Interviewer: What surface of the target does the binder cover?

Designer: The target is a bacterial BLUF domain-containing protein, and the binder, a nanobody, covers a largely hydrophobic patch of strands, bordered by a helix and the C-terminal tail. All structures and binding effects here are computed, not measured, and may be mistaken.

Interviewer: Here are the sequences, each numbered sequentially, without antibody numbering conventions.

Target: MHHIIYLSLAVKPFTSEQLEKLLAVARRRNTELAITGILFYGNERFLQVLEGEEEAVRAVYASIKRDPRHQNIITYANKPITQRAFTLP

Starting nanobody: QVQLVESGGGLVQAGGSLRLSCAASGATSGIAARTWFRQAPGKEREFVAAVILAIGWTTYLPSVKGRFTISRDNAKNTVYLQMSSLKPEDTAVYYCGGLRGYDYYEGGRPDYWGQGTQVTVSS

Predicted complex (target, then binder):
């Protein structure tokens, strides 16, 4: 079990509609990969926790880092964990 | 079933302080974040603060940053909003909310709401 926590800055503010679409895609991906966590957006910043199998979490994070809609990504944690802290994808 | 109950509201003079509490009960294990929103008369409900319970990360509405502090006591299933340097524009009904993971954003809707507590800041 592994987790990654990051903070980033949106390149442009997201509208509610854009956020709903982003969340729908993220929820589907995470369910398929057995990833749990949280995605928070506010003040033009994203904060996300990804929990799951190391390879899946690392692959998703690599894809997140390539996304041009945000920048200035700071990784706060990228390490093994003993158990999940979140119950939902 | 999750119940959220706010308390600690009241009347205070500008420049004063209040501490709001929100106790959670019921099936709370699925709640990933706790929030505070507020609604002034004739306005839409506005995000104020959030804390991600498992990791303690917090975020705030810019106009309250530095004046308000959200905190948690996980053992009591309670979150707090410490408000200081209060202004008349902070007058509102304050609601706490609960979010099941993944789909939270500022301006969104929590999965669970409390009944609200009135905060009135007089000049």
């Amino acid at each position: 079990m592994h987790h990654i926590i990051y903070l980033s800055l949106a390149v442009k503010p997201f509208t509610s509609e854009q956020l709903e679409k982003l969340l729908a895609v993220a929820r589907r991906r995470n369910t398929e990969l057995a990833i749990t966590g949280i995605l928070f957006y506010g003040n033009e910043r994203f904060l996300q926790v990804l929990e799951g199998e190391e390879e899946a979490v690392r692959a998703v994070y690599a894809s997140i880092k390539r996304d041009p809609r945000h920048q200035n990504i700071i990784t706060y944690a990228n390490k093994p964990i003993t158990q999940r802290a979140f119950t939902l994808p | 079933q999750v119940q959220l109950v706010e308390s600690g509201g009241g009347l205070v003079q500008a420049g004063g302080s209040l501490r709001l509490s929100c106790a959670a009960s019921g099936a709370t294990s699925g709640i990933a974040a706790r929030t505070w929103f507020r609604q002034a008369p004739g306005k839409e409900r506005e995000f104020v603060a959030a804390v991600i319970l498992a990791i303690g990360w917090t975020t705030y509405l810019p106009s309250v940053k530095g004046r308000f502090t959200i905190s948690r006591d996980n053992a009591k299933n309670t979150v707090y909003l410490q408000m200081s340097s209060l202004k008349p524009e902070d007058t509102a009904v304050y609601y706490c909310g609960g979010l099941r993971g993944y789909d939270y954003y500022e301006g969104g809707r929590p999965d669970y709401w409390g009944q609200g507590t009135q905060v009135t800041v007089s000049s």

What happens with Y104V and Y105V in the binder's CDR3?

Designer: The pair is predicted to weaken binding. Y104 originally rests on target F40, while Y105 lies against S16, L19, E20, L23 and Y41 and hydrogen-bonds to E20. The candidate has no reliable placement. Valines probably lack the reach, though either replacement could be responsible.

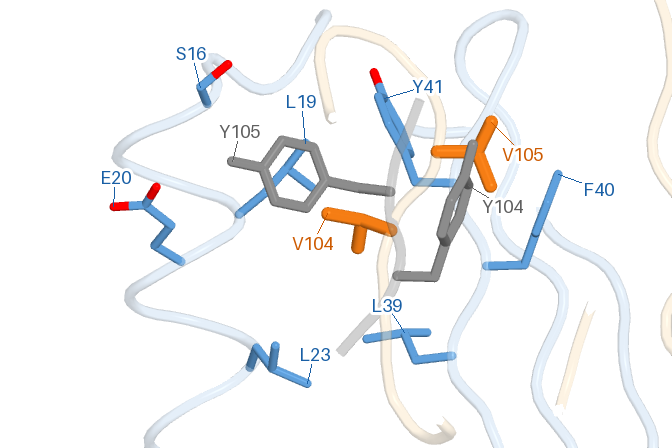
Y104V and Y105V near target L19, E20, F40 and Y41, with old side chains gray, new ones orange and target residues blue. Dashes in these pictures mark polar contacts in a single prediction; the text counts only contacts that most of the models share.

Interviewer: And I52L, in CDR2, together with Y104N?

Designer: The calculation strongly disfavors them. I52 sits among target I38, L47 and F86. Leucine branches differently, and asparagine puts a small polar group where a ring met F40. Either might spoil the fit, but the candidate's position is too uncertain to tell.

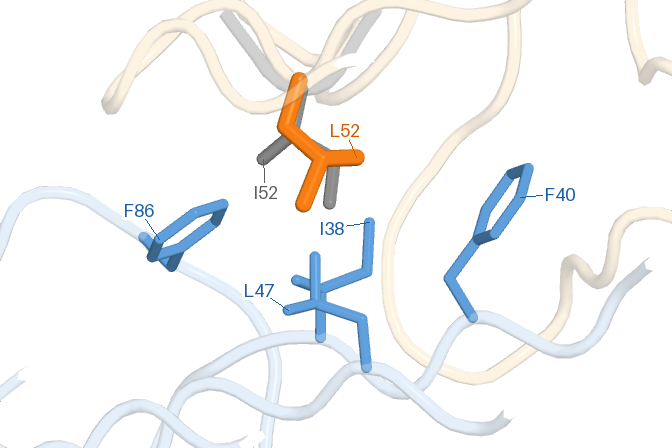
I52L with target I38, F40, L47 and F86.

Interviewer: What about W57K alone?

Designer: It is predicted to weaken binding sharply. This CDR2 tryptophan covers target L47 and Y76, and with lysine no dependable complex emerges. I infer that a flexible, charged chain is a poor substitute for a broad ring on that hydrophobic surface.

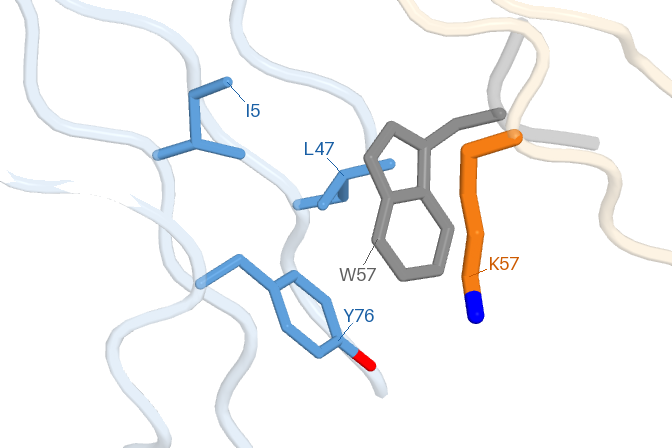
W57K with target I5, L47 and Y76.

Interviewer: How does G101F fare in CDR3?

Designer: It is heavily disfavored by the calculation. The glycine only grazes target G37 and I38, and the phenylalanine version finds no convincing pose. There may be no room for a ring, or the loop may need glycine's backbone freedom.

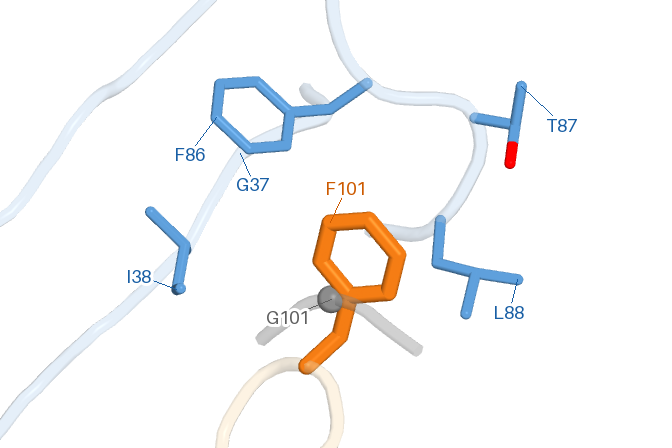
G101F beside target G37, I38, F86 and L88.

Interviewer: What do R34M and R109K do?

Designer: Predicted binding is essentially unchanged. Neither position, in CDR1 and CDR3 respectively, touches the target consistently before or after, which may explain the indifference. The starting sequence remains the working design.

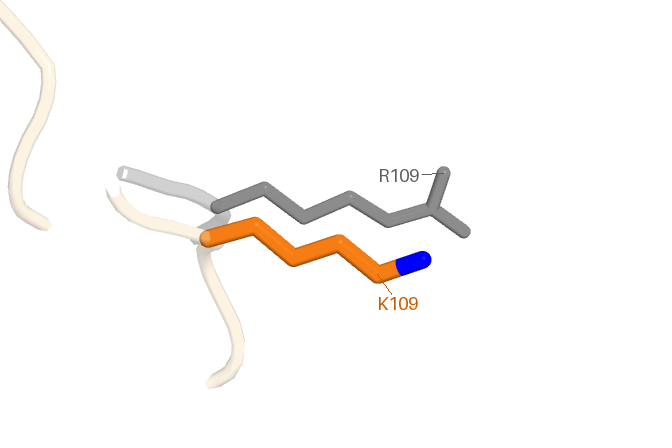
R109K, with no target residue close enough to draw.

Interviewer: Suppose the replacements are A32I and R100T.

Designer: Together they are predicted to weaken binding greatly. In the target's tail, F86 meets the binder's A32 and L88 meets its R100. The candidate cannot be placed with confidence. Isoleucine might crowd F86, or threonine might fall short of L88.

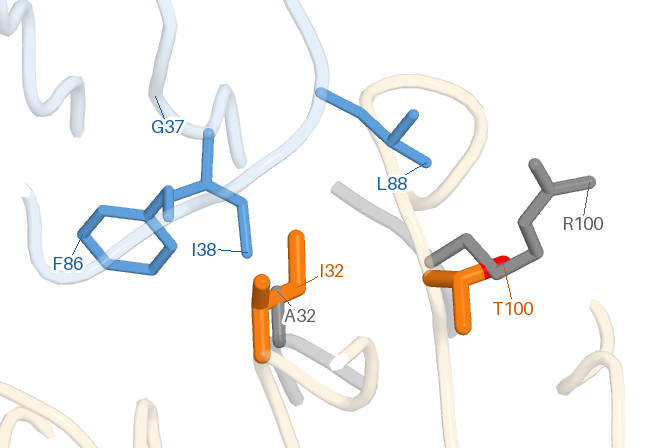
A32I and R100T with target G37, I38, F86 and L88.

Interviewer: What about just removing a hydroxyl, with Y104F?

Designer: That is disfavored by the calculation. The ring leaves target F40 for L19, E20 and L23 on the helix, and the backbone of binder Y102 gains a hydrogen bond to target R27. The loop seems to settle differently, and the new contacts apparently don't compensate.

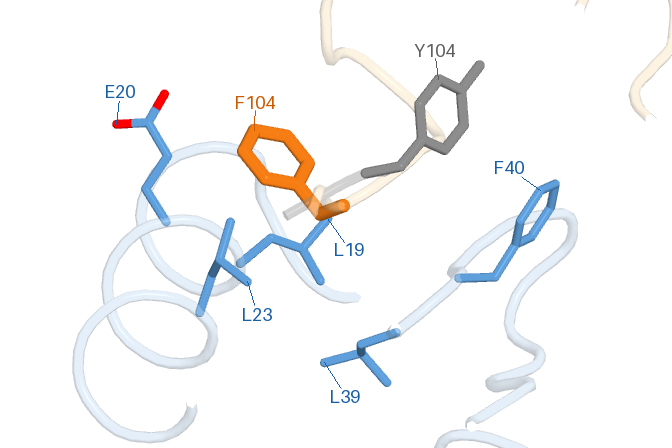
Y104F with target L19, E20, L23 and F40.

Interviewer: And W57V combined with E106S?

Designer: This candidate is predicted to weaken binding, and its pose is uncertain. Valine offers target L47 and Y76 much less surface than tryptophan. Binder E106 touches target G42 and forms a backbone hydrogen bond with Y41, which serine could in principle keep. Their effects can't be separated.

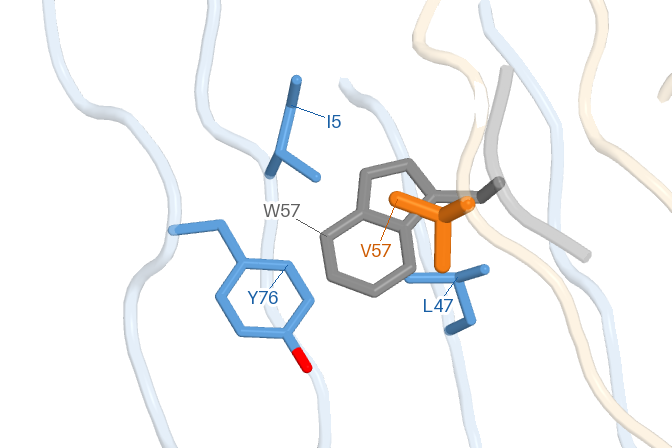
W57V near target I5, L47 and Y76.

Interviewer: What comes of D103H with Y104R?

Designer: The calculation is about neutral, so neither is kept. D103 touches target L23 and forms a salt bridge with R27. Histidine loses that bridge but contacts L23, A26 and R27, hydrogen-bonding to R27's backbone. R104 gives up F40 and pairs its backbone with target L39 and Y41, while binder T59 gains a hydrogen bond to N43. Gains and losses may cancel.

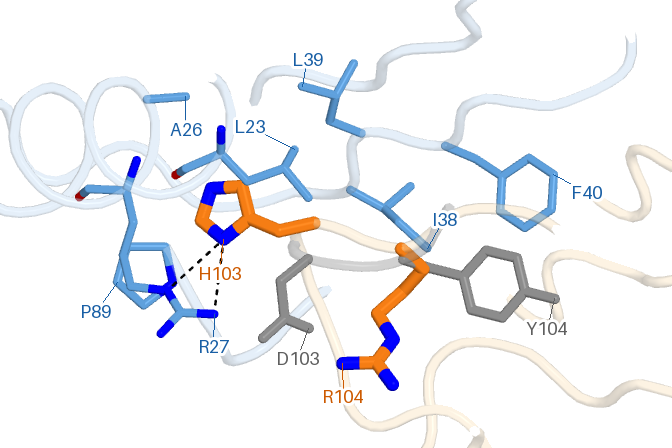
D103H and Y104R with target L23, A26, R27, L39 and F40.

Interviewer: How about T59R and Y105N?

Designer: A large weakening of binding is predicted. Binder T59 rests against target F40, where arginine would add bulk and charge. Asparagine removes the ring that spans target L19, L23 and Y41. With no trustworthy pose, both explanations remain possible.

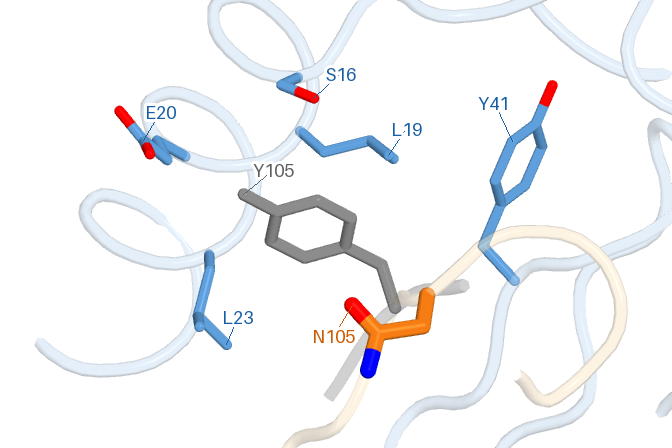
Y105N with target S16, L19, E20, L23 and Y41.

Interviewer: And W57Y?

Designer: The calculation disfavors it. Tyrosine keeps the contact with target L47 but loses Y76. Aromatic character evidently helps, since the penalty is milder than with lysine, but tryptophan's larger ring seems to matter too.

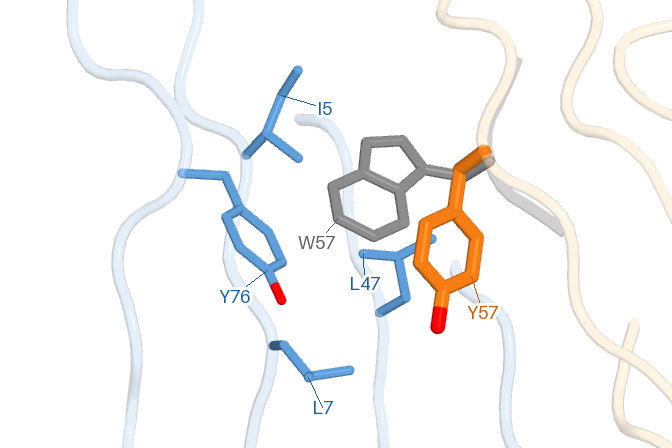
W57Y with target I5, L7, L47 and Y76.

Interviewer: What happens with Y102T and D103M?

Designer: They are predicted to strengthen binding, and this candidate becomes the working design. Y102 lies among target A26, R27, N30, G37, I38 and P89, hydrogen-bonding to N30 and Q48. Threonine instead pairs its backbone with L39, touches L88 and P89, and hydrogen-bonds to R27 and the P89 backbone. M103 trades the R27 salt bridge for hydrophobic contact with L19, L23 and L39. Plausibly the smaller residue lets CDR3 align with the target strand while methionine nestles among leucines, but neither earns the credit alone.

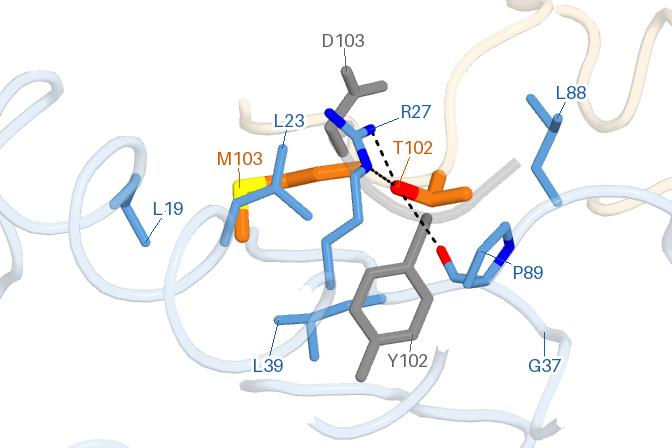
Y102T and D103M with target L19, L23, R27, L39, L88 and P89.

Interviewer: On that background, what about Y105K and E106P?

Designer: They are strongly disfavored by the calculation, which yields no reliable arrangement. In the working design, Y105 contacts target S16, L19 and Y41 and hydrogen-bonds to E20, while E106 bonds to the backbones of Y41 and N43. Lysine removes the ring, and proline has no backbone NH to donate. Either could unsettle this stretch.

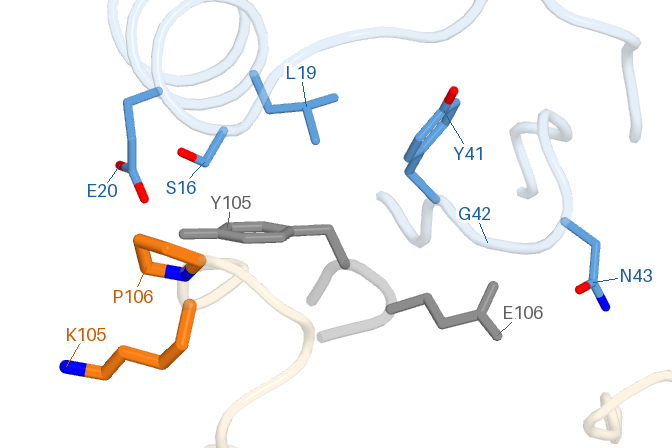
Y105K and E106P, laid onto the earlier design's pose, with target L19, E20, Y41 and N43.

Interviewer: And W57T with M103S?

Designer: Binding is predicted to weaken considerably. Binder W57 now covers target F40 and L47, and M103 sits against L19, L23 and L39. The candidate has no well-defined position, perhaps because both small polar replacements strip away hydrophobic surface.

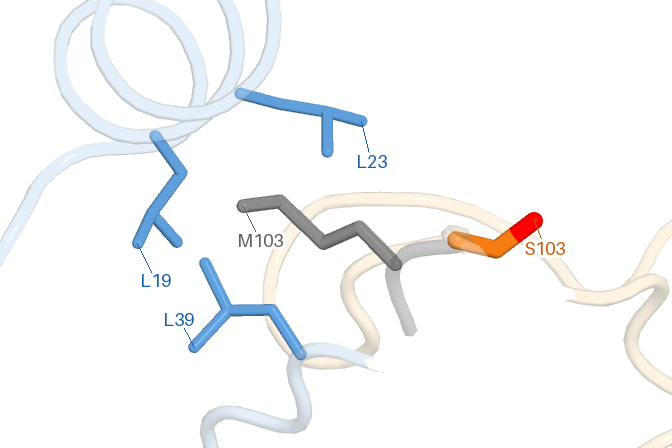
M103S with target L19, L23 and L39.

Interviewer: What does A50I do in CDR2?

Designer: It is strongly favored by the calculation and joins the working design. Alanine and isoleucine both touch target F40, but the larger side chain probably fills the space against that ring better. Elsewhere, binder I55 gains contact with target V49 and binder E106 with G42, suggesting a snugger fit overall.

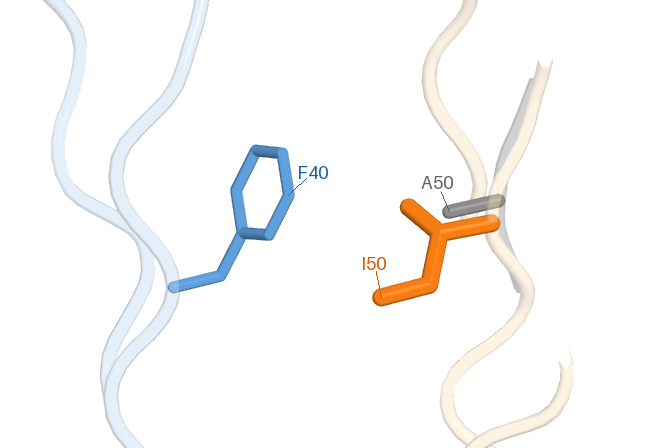
A50I beside target F40.

Interviewer: And I52V with Y104W?

Designer: That combination is predicted to weaken binding markedly. V52 keeps target F86 but loses I38 and L47, and binder I55 loses V49. W104 retains what Y104 now has: contact with F40 and backbone bonds to L39 and Y41. The lost contacts point toward the shorter valine, though tryptophan could contribute.

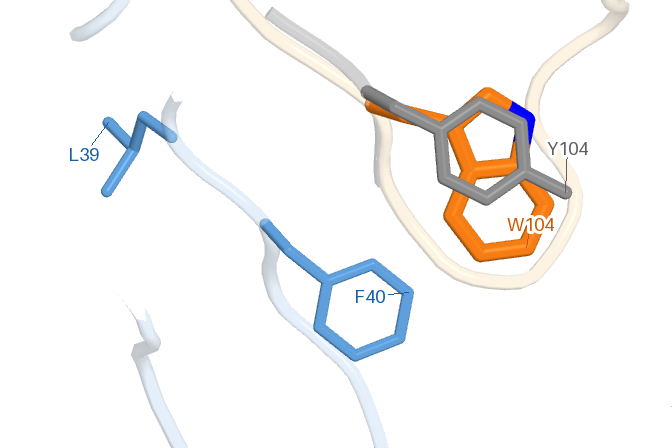
Y104W with target L39 and F40.

Interviewer: Which design comes out best overall?

Designer: The one carrying A50I, Y102T and D103M. The calculation favors it over the start by a wide margin, with moderate confidence in its interface.

Its sequence is: QVQLVESGGGLVQAGGSLRLSCAASGATSGIAARTWFRQAPGKEREFVAIVILAIGWTTYLPSVKGRFTISRDNAKNTVYLQMSSLKPEDTAVYYCGGLRGTMYYEGGRPDYWGQGTQVTVSS

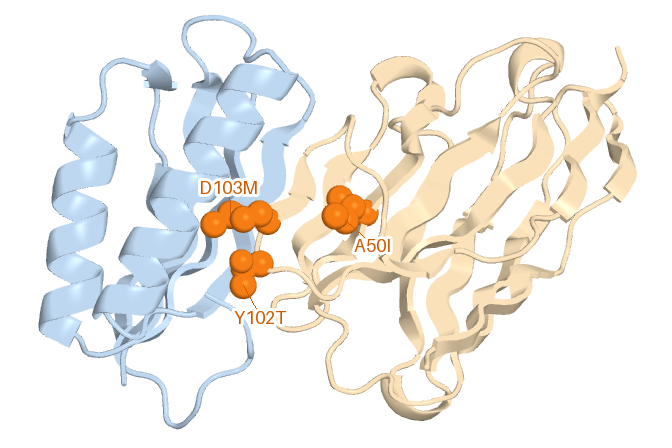
The final complex, with the target pale blue, the binder pale orange and side chains that differ from the start as orange spheres.

Interviewer: So what does this target want from a binder?

Designer: The predictions favor close hydrophobic cover of target F40, I38 and L47. On the binder, that means isoleucine at 50, tryptophan at 57 and probably isoleucine at 52, with framework F47 and CDR2 T59 also meeting F40. Binder A32 and A54 lie against target F86.

They also favor a CDR3 whose backbone pairs with target L39 and Y41, through binder positions 102, 104 and 106. Threonine at 102 and methionine at 103 succeed as a pair, so the starting salt bridge appears dispensable. Tyrosines at 104 and 105 remain the best-supported choices, although arginine at 104 is tolerated alongside H103.

The predictions argue against a smaller or charged residue at 57, a bulky ring at 101 and phenylalanine at 104. On evidence from paired replacements only, they also discourage shortening 52, putting serine at 103, losing the ring at 105 or placing proline at 106.